# Worked Example: A Three-Helix Minibinder Against a Recombination Nuclease

A tyrosine side chain, exposed near the end of a target helix, gives this binding site its character: broad, aromatic and largely greasy, but with a polar hydroxyl at its tip. The protein that carries it is the recombination enhancement, RecA-dependent nuclease from Oxalobacteraceae, and the sequence below may be only one domain of it. The binder is a designed minibinder of 77 residues. Nothing here was measured at the bench: the structures are computed models, and the effect of each mutation was inferred from how a structure prediction model scored the interface.

Target sequence: MKRSSTVAEKRHMQRVAEMGCIVCSHIYDHKDTPAQVHHVRVNHGWGRSSHFMTIPLCVEHHTGKTGVHSMGRDEFESLHGYSELRLLEIVQDKLGVN

Starting binder sequence: SIDEEVKILLNKLKDEAIEIALKSEYVTMAKIYQYLKEKVKKYVGEELSDDLLDYIREFAFSIYEEVKKKKRKRESQ

Computed backbone of the complex, before any changes:
């Protein structure tokens, strides 16, 4: 059960969702694809909330045939050329939170 | 609708893209897509329509799958 999120965490996740799918837009030149917030599992034992470790993925790239949950991390990176961690860095850069 | 001459160009590029990708250690759909997009953009001489970009994405995915299949076959020999 998650703890209550802070105002900053809620704002961040809303900004992530509003970007649209980062795979569609950054890799494939297709803007404004509706996205779900995907929490990236990384080595983050620094006590930061996982709500900041999020990227926007559309249904296809989240849970669809070419999505990270269906393919797994290695095949997803092999297909699209980007790992979840690299996509997270890109999202954070675009949002100016690094 | 996709211009027939662009479809002909993409079919010609397919063989070239497959050969390049087979020589590359790190082939991805994203790299194939970028290669095709750049070649088609140069041919058309202007920004590509959303319909054409969709066509190129599907074409790149099919090439990626063919390259992966051929690499598996070479490794099994």

The tyrosine is target Tyr28. Around it lay target Ile27, Asp29 and His30, and beside these a second stretch made up of Ser78, Leu79, His80 and Gly81, with Thr66 nearby. The site therefore offered greasy surface, one negative charge and several exposed backbone groups. In the starting model, the binder met it with a loop residue, Thr28, and with faces of its second and third helices. Binder Lys37, on the second helix, formed a salt bridge with target Asp29.

Each design below was made from the best binder so far, called the parent. A mutation was carried forward only if the design was predicted to improve on that parent.

## 1. Phenylalanine 61 to alanine

Phe61 sat on the binder's third helix, where its aromatic ring rested against target Thr66 and Leu79. The mutation to alanine kept the position nonpolar but cut the side chain down to a single methyl group.

The effect of phenylalanine 61 to alanine on binding, judged against the parent, was predicted to be a large reduction. The model no longer placed residue 61 with confidence. A likely reason is lost size: a methyl group can cover far less of a greasy surface than a ring can. The starting binder remained the parent.

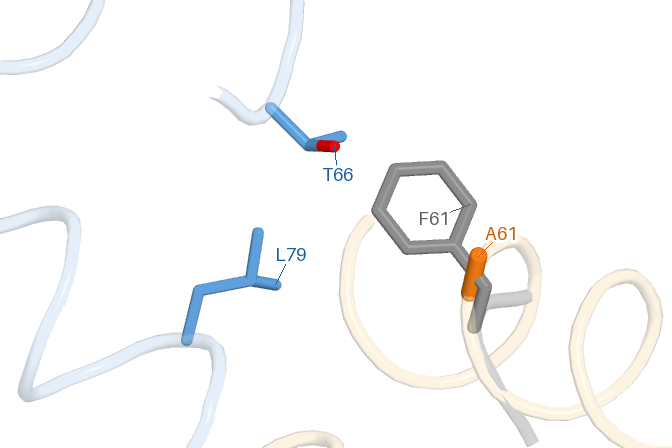
Phenylalanine 61 to alanine, with the old side chain in gray, the new one in orange, and target residues Thr66 and Leu79 in blue. Dashes in these pictures mark polar contacts in a single prediction; the text goes by what most predictions agree on, which may be fewer bonds.

## 2. Alanine 30 to valine

Ala30 lay on the binder's second helix, close to target Ile27, Tyr28, Leu79 and His80 but in only light contact with them. Valine is also nonpolar, and it is larger and branched.

With valine 30 installed, the binder was predicted to prove inferior, by a plain margin. The model gave no trustworthy position for the new side chain, so the contacts do not show what went wrong. Valine's branched shape may have suited the space poorly. Alanine 30 was kept.

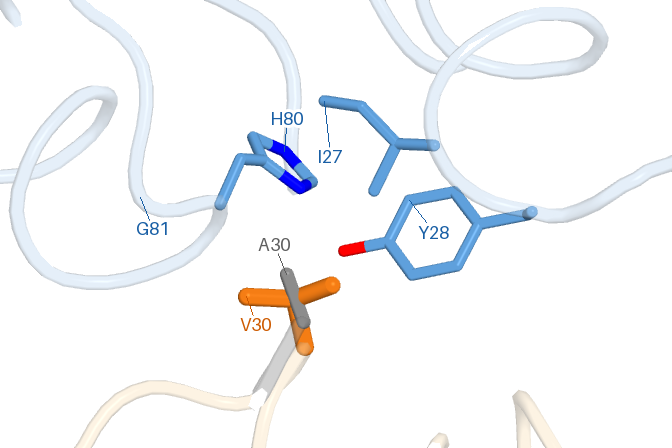
Alanine 30 to valine, beside target residues Ile27, Tyr28, His80 and Gly81.

## 3. Alanine 30 to methionine

The same position was changed again, still from the starting binder. Alanine 30 made only slight contact with target Ile27, Tyr28, Leu79 and His80. Methionine is nonpolar too, but long and flexible where valine is short and branched.

This binder was predicted to be much looser than the parent. Once more the model could not settle the new residue's place at the interface. The long side chain may have been hard to accommodate, though the contacts cannot confirm it. The parent was unchanged.

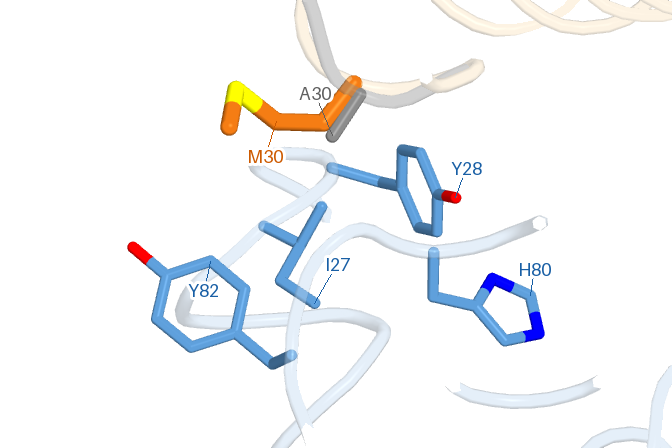
Alanine 30 to methionine, beside target residues Ile27, Tyr28, His80 and Tyr82.

## 4. Threonine 28 to leucine

Binder Thr28, not to be confused with target Tyr28, sat in the loop just ahead of the second helix and lay against target Gly81. Glycine has no side chain, so the contact was with a bare stretch of target surface. Leucine exchanged a small polar side chain for a larger, wholly nonpolar one.

The predicted outcome of threonine 28 to leucine for engagement of the target was a large loss. The contact with Gly81 was not confidently reproduced. Leucine's greater bulk may have been unwelcome in so close a spot. Threonine 28 stayed in the parent.

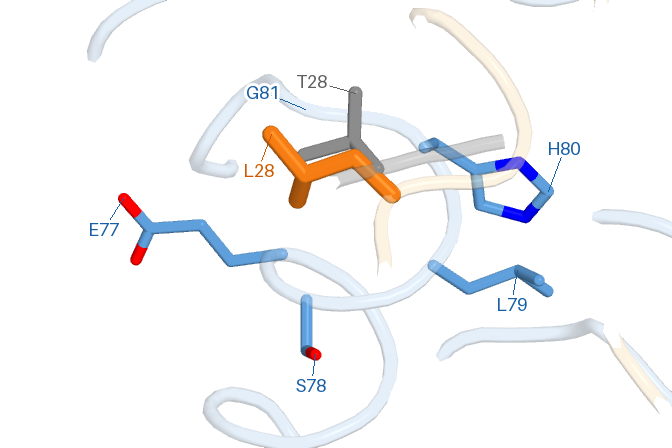
Threonine 28 to leucine, near target residues Glu77, Ser78, Leu79, His80 and Gly81.

## 5. Aspartate 54 to alanine

Asp54 was on the third helix and made no lasting contact with the target. The mutation to alanine removed its negative charge and most of its side chain.

The predicted effect of aspartate 54 to alanine on the binder's hold on the target was a tighter one, by a plain margin. Alanine 54 made no steady contact either. The one recorded gain was elsewhere, where binder Arg57 now also rested against target His30. Loss of a negative charge near the arginine on the same helix may have influenced this, but the contacts do not establish it. Alanine 54 was carried forward, and the binder bearing it became the parent.

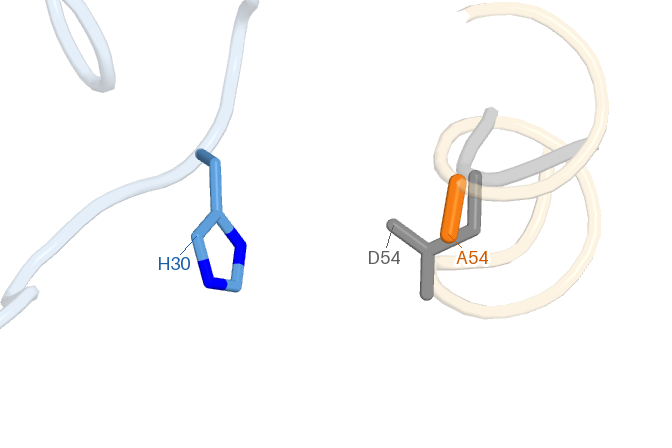
Aspartate 54 to alanine, with target residue His30.

## 6. Methionine 29 to glutamate

Met29 was on the second helix. Its side chain lay against target Tyr28 and Leu79, while its backbone hydrogen-bonded to the backbone of Leu79. Glutamate is of similar length but carries a negative charge.

The model suggested that methionine 29 to glutamate strongly hinders recognition of the target. Neither the side-chain contacts nor the backbone bond survived with confidence. The likely reason is polarity: a charged group is costly to bury against a leucine and the face of a tyrosine. Methionine 29 was retained.

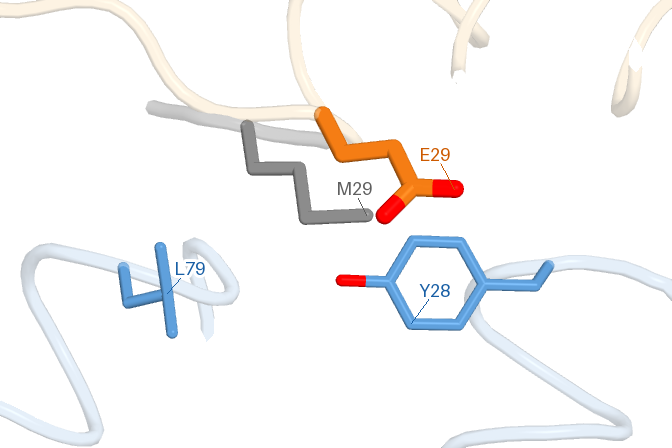
Methionine 29 to glutamate, facing target residues Tyr28 and Leu79.

## 7. Arginine 57 to phenylalanine

Arg57, on the third helix, used its side chain to hydrogen-bond to the backbone of target Tyr28. It also lay against Tyr28 itself and, in the current parent, against His30. Phenylalanine offered a large aromatic surface but no charge and no hydrogen-bonding group.

The effect of arginine 57 to phenylalanine on binding, judged against the parent, was predicted to be a large reduction. No reliable contacts were modelled for the new ring. Phenylalanine could not replace the side-chain hydrogen bond, which may explain much of the loss. Arginine 57 was kept.

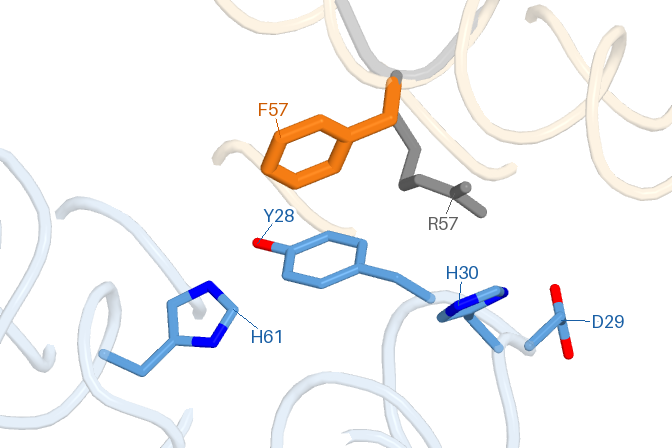
Arginine 57 to phenylalanine, near target residues Tyr28, Asp29, His30 and His61.

## 8. Alanine 30 to valine, with alanine 54 in place

This mutation had been tried on the starting binder; here it was made in the parent that carried alanine 54. Alanine 30 still made only faint contact with target Ile27, Tyr28, Leu79 and His80.

With valine 30 installed in this background, the binder was predicted to prove far inferior, a larger drop than the first time. Again the model could not place the valine dependably. The repeat supports the idea that valine's shape is a poor match here, without revealing the cause. The parent stood.

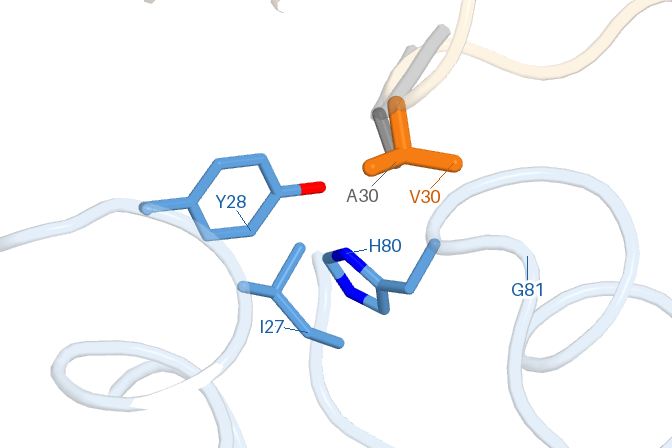
Alanine 30 to valine in the alanine 54 background, beside target residues Ile27, Tyr28, His80 and Gly81.

## 9. Tyrosine 64 to methionine

Tyr64, further along the third helix, lay against target Ser78 and Leu79, and its side chain hydrogen-bonded to the backbone of Ser78. Methionine could still offer a greasy surface, but neither the ring nor the hydroxyl.

The binder was predicted to be much looser than the parent. Methionine 64 kept no more than a slight touch on Leu79, and the contacts with Ser78 were gone. Loss of the hydroxyl, and with it the hydrogen bond, is a probable contributor. Tyrosine 64 remained.

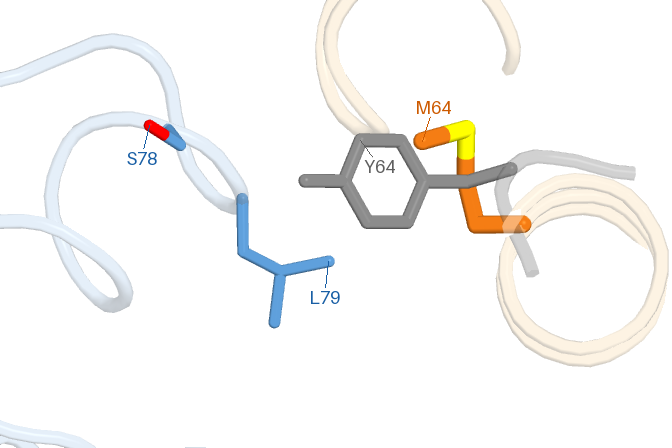
Tyrosine 64 to methionine, facing target residues Ser78 and Leu79.

## 10. Arginine 57 to leucine and phenylalanine 61 to methionine

Two neighbors on the third helix were changed together. Arg57 hydrogen-bonded through its side chain to the backbone of target Tyr28 and lay against Tyr28 and His30; Phe61 covered target Thr66 and Leu79. Both replacements were nonpolar and neither was aromatic.

The predicted outcome of the pair for engagement of the target was a large loss. Neither new side chain was positioned with confidence. Leucine could not supply arginine's hydrogen bond, which may account for part of the result, but the design does not separate the two mutations. Neither was carried forward.

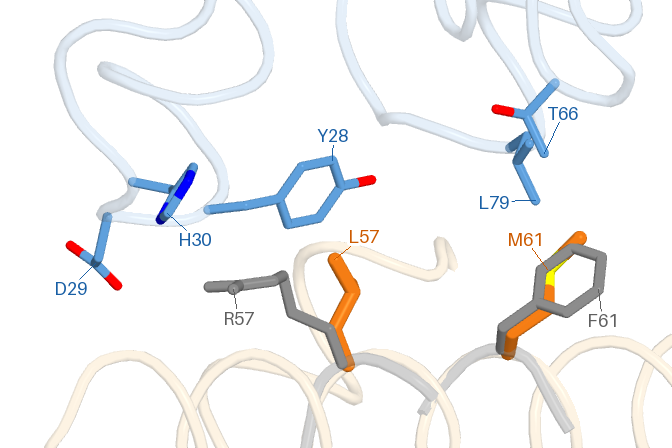
Arginine 57 to leucine and phenylalanine 61 to methionine, with target residues Tyr28, Asp29, His30, Thr66 and Leu79.

## 11. Alanine 30 to proline

Alanine 30 still sat lightly over target Ile27, Tyr28, Leu79 and His80. Proline is nonpolar and larger than alanine, and its side chain closes into a rigid ring with its own backbone.

The predicted effect of alanine 30 to proline on the binder's hold on the target was a tighter one, by a plain margin. Proline 30 made firm contact with target Ile27, Tyr28 and His80. There were costs elsewhere: Arg57 no longer rested against His30, nor Tyr64 against Ser78. The compact ring may have filled the space in a way that valine and methionine did not, so added size alone cannot have been the obstacle. Proline 30 joined alanine 54 in the new parent.

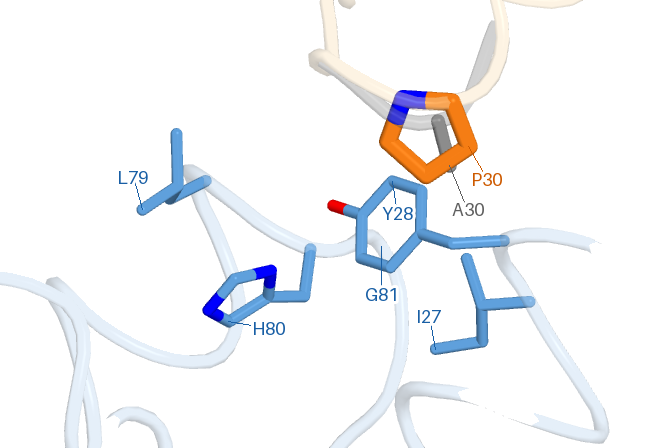
Alanine 30 to proline, against target residues Ile27, Tyr28, Leu79, His80 and Gly81.

## 12. Arginine 57 to threonine

In this parent, Arg57 still hydrogen-bonded through its side chain to the backbone of target Tyr28 and lay against that residue. Threonine can also form hydrogen bonds, but it is much shorter and uncharged.

The model suggested that arginine 57 to threonine strongly hinders recognition of the target. Threonine 57 had no dependable contacts. Its polar group may simply have been on too short a side chain to do the arginine's work. Arginine 57 was kept.

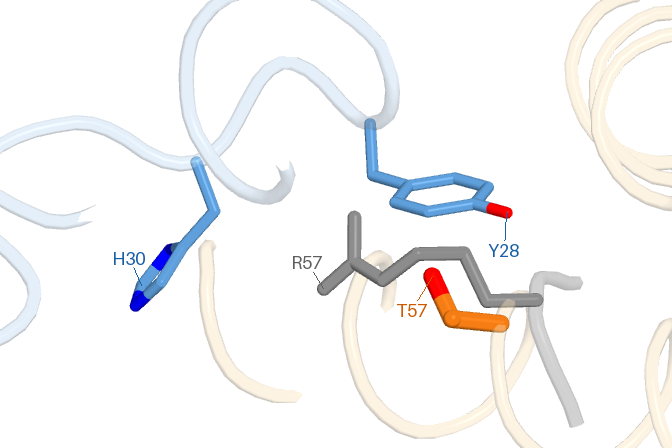
Arginine 57 to threonine, near target residues Tyr28 and His30.

## 13. Arginine 72 to lysine

Arg72 lay toward the far end of the third helix and had no steady contact with the target. Lysine preserved its positive charge and much of its length.

The effect of arginine 72 to lysine on binding, judged against the parent, was predicted to be neutral. Lysine 72 made no steady contact either. A like-for-like exchange of charge away from the interface would be expected to matter little. The parent was left as it was, with arginine 72.

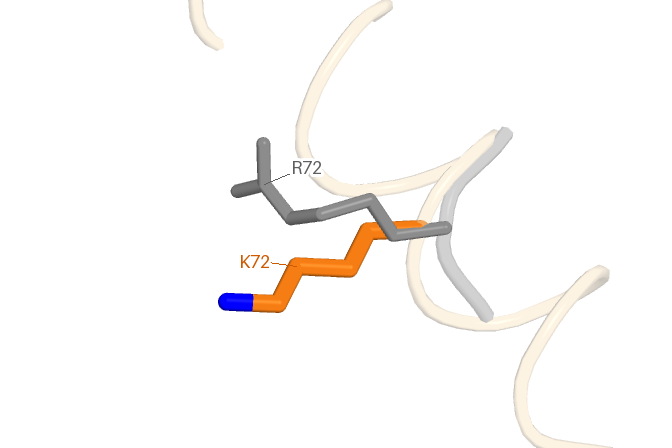
Arginine 72 to lysine, at a position with no target residue close enough to be drawn.

## 14. Threonine 28 to asparagine and tyrosine 33 to phenylalanine

Binder Thr28 rested against target Gly81. Tyr33, on the second helix, was more heavily engaged: it lay against target Tyr28 and Asp29, and its side chain hydrogen-bonded to Asp29 and to the backbone of Tyr28. Asparagine kept position 28 polar, while phenylalanine removed only the hydroxyl from position 33.

With both mutations installed, the binder was predicted to prove far inferior. The model was unsure of both new residues. Losing the tyrosine's hydroxyl could have contributed, but this design alone cannot assign the blame. Both original residues stayed.

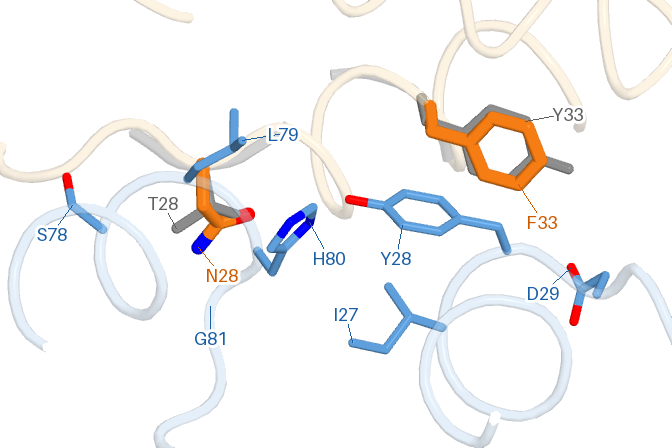
Threonine 28 to asparagine and tyrosine 33 to phenylalanine, near target residues Ile27, Tyr28, Asp29, Ser78, Leu79, His80 and Gly81.

## 15. Tyrosine 33 to phenylalanine

Here the second of those mutations was made alone, in the same parent. At stake were the tyrosine's hydrogen bonds to target Asp29 and to the backbone of target Tyr28, along with its contact with both residues.

The binder was predicted to be much looser than the parent. Phenylalanine 33 still lay against target Tyr28 but had lost Asp29. Elsewhere, Arg57 lost its hydrogen bond to the Tyr28 backbone, while binder Asp50 came to rest against His30. The missing hydroxyl is the likely cause, since the aromatic ring itself was preserved. Tyrosine 33 was retained.

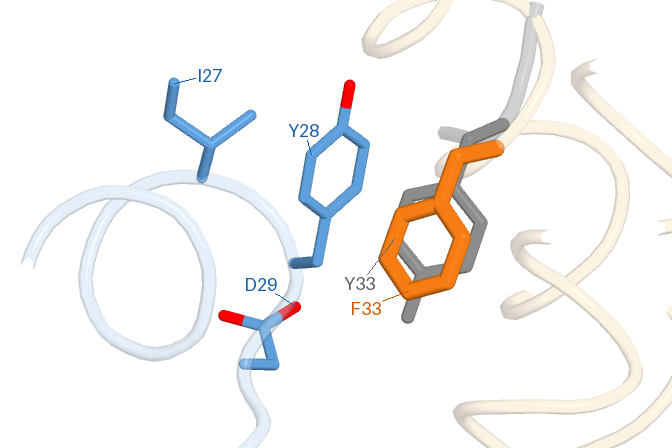
Tyrosine 33 to phenylalanine, against target residues Ile27, Tyr28 and Asp29.

## 16. Methionine 29 to leucine and phenylalanine 61 to tryptophan

Met29 lay against target Tyr28 and Leu79 and shared a backbone-to-backbone hydrogen bond with Leu79. Phe61 covered Thr66 and Leu79. Leucine was a modest nonpolar exchange; tryptophan kept position 61 aromatic and made it larger.

The predicted outcome of the pair for engagement of the target was a plain improvement. Both new residues kept the contacts of the old ones, including the backbone bond at position 29, and Arg57 again rested against His30. Tryptophan's larger aromatic surface may have helped, but the two mutations were not tested apart, so neither can be given the credit. Leucine 29 and tryptophan 61 were both carried forward, joining proline 30 and alanine 54.

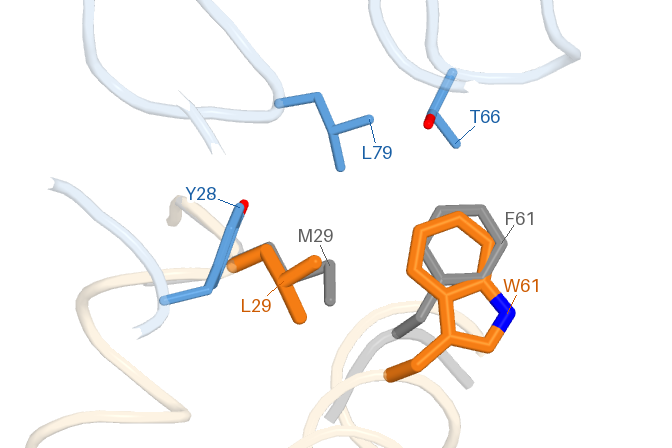
Methionine 29 to leucine and phenylalanine 61 to tryptophan, against target residues Tyr28, Thr66 and Leu79.

## 17. Tyrosine 33 to phenylalanine, in the new parent

The loss of this hydroxyl was examined again in the changed background. Tyr33 now lay against target Tyr28 and Asp29 and hydrogen-bonded to Asp29; its earlier bond to the Tyr28 backbone was no longer modelled.

The predicted effect of tyrosine 33 to phenylalanine on the binder's hold on the target was a much looser one. This time, even the ring had no reliable placement. The result again fits a need for the hydroxyl beside Asp29. Tyrosine 33 stayed.

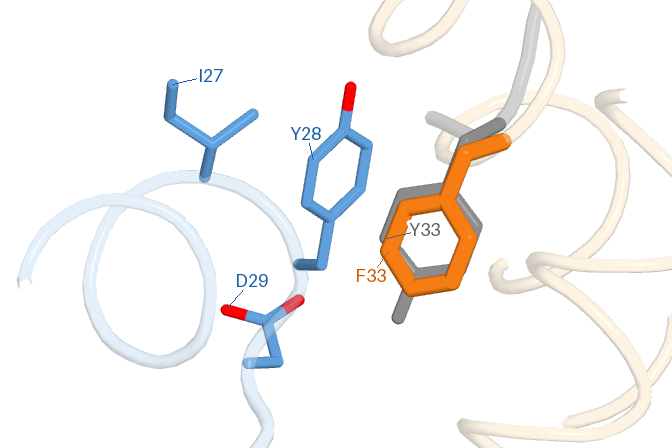
Tyrosine 33 to phenylalanine in the new parent, near target residues Ile27, Tyr28 and Asp29.

## 18. Threonine 28 to tyrosine and leucine 53 to methionine

Binder Thr28 rested against target Gly81, while Leu53, on the third helix, only grazed target Asp29. Tyrosine brought a large ring to the loop; methionine was a conservative nonpolar exchange.

The model suggested that the pair strongly hinders recognition of the target. Neither new residue was confidently placed. A bulky ring at position 28 may have been difficult to fit, but the contribution of methionine 53 is unknown. Neither mutation was kept.

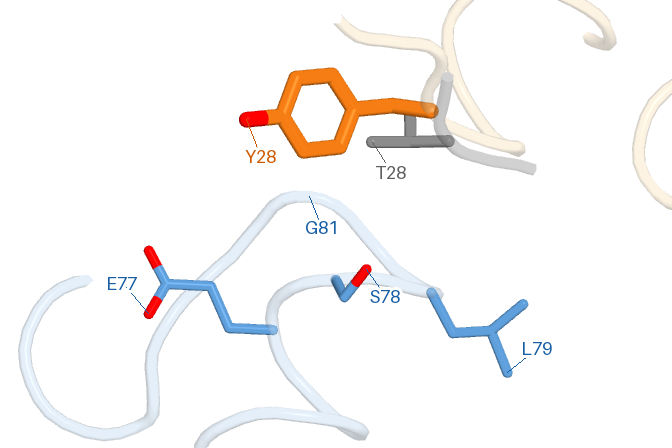
Threonine 28 to tyrosine, near target residues Glu77, Ser78, Leu79 and Gly81.

## 19. Leucine 29 to proline

Leucine 29 lay against target Tyr28 and Leu79, with its backbone hydrogen-bonded to that of Leu79. Proline is nonpolar as well, but its ring ties the side chain to the backbone.

The effect of leucine 29 to proline on binding, judged against the parent, was predicted to be a large reduction. Neither the greasy contacts nor the backbone bond was confidently retained. Proline's rigid ring may be ill suited to a position that bonds through its backbone. Leucine 29 remained.

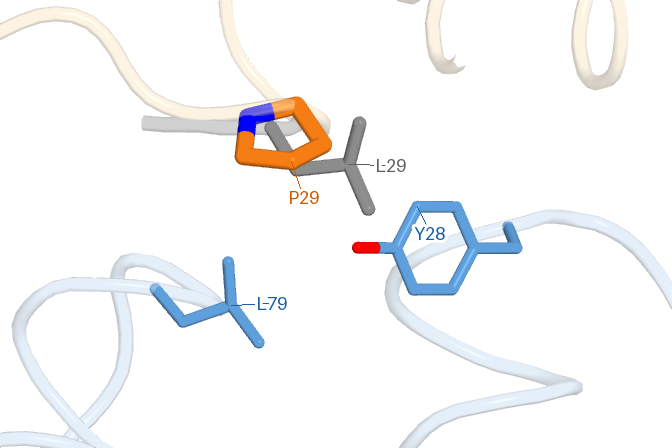
Leucine 29 to proline, facing target residues Tyr28 and Leu79.

## The final binder

The best design was therefore the one reached with leucine 29 and tryptophan 61, which also carried proline 30 and alanine 54. It was predicted to bind far better than the starting binder, and its interface was modelled with confidence. Whether it binds in reality is unknown.

Final binder sequence: SIDEEVKILLNKLKDEAIEIALKSEYVTLPKIYQYLKEKVKKYVGEELSDDLLAYIREFAWSIYEEVKKKKRKRESQ

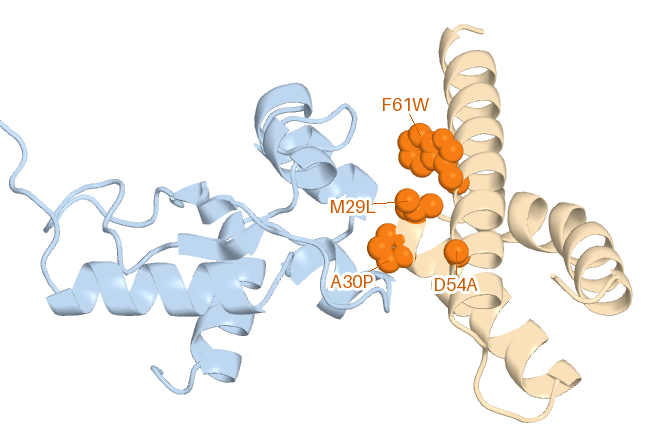
The whole predicted complex, with the target in pale blue, the binder in pale orange, and the side chains that differ from the start shown as orange spheres.

## What this target wants from a binder

The predictions favored a binder that covers target Tyr28 and Leu79 with nonpolar and aromatic side chains while meeting the polar groups around them. At position 29, that meant a nonpolar residue able to keep its backbone bond to Leu79. Leucine was accepted as part of a successful pair, whereas glutamate and proline were strongly disfavored. Next door, at position 30, proline was favored over alanine, while valine and methionine were not. The same residue can thus help at one position and harm at its neighbor.

Position 61 appeared to want a large aromatic side chain over Thr66 and Leu79. Alanine was clearly disfavored; methionine failed and tryptophan succeeded, but each was tested only alongside another mutation.

The polar positions were less forgiving. Tyrosine 33 seemed to need its hydroxyl near Asp29, as phenylalanine failed alone in two different parents. Arginine 57 appeared to need both reach and a polar end: phenylalanine and threonine each failed alone, and leucine failed in a pair. Tyrosine 64 was favored over methionine, its only tested replacement. Lysine 37 kept its salt bridge with Asp29 in the final model but was never mutated, so its importance is untested.

At position 28, beside Gly81, the predictions favored keeping the small threonine. Leucine failed alone; asparagine and tyrosine failed only in pairs, so the evidence against them is weaker. Away from direct contact, removing the negative charge at position 54 was favored, while exchanging arginine 72 for lysine made no appreciable difference.

In short, the predictions advise against placing a charge over the greasy surface at position 29, trimming the aromatic residue at 61, or giving up the polar groups at 33 and 57.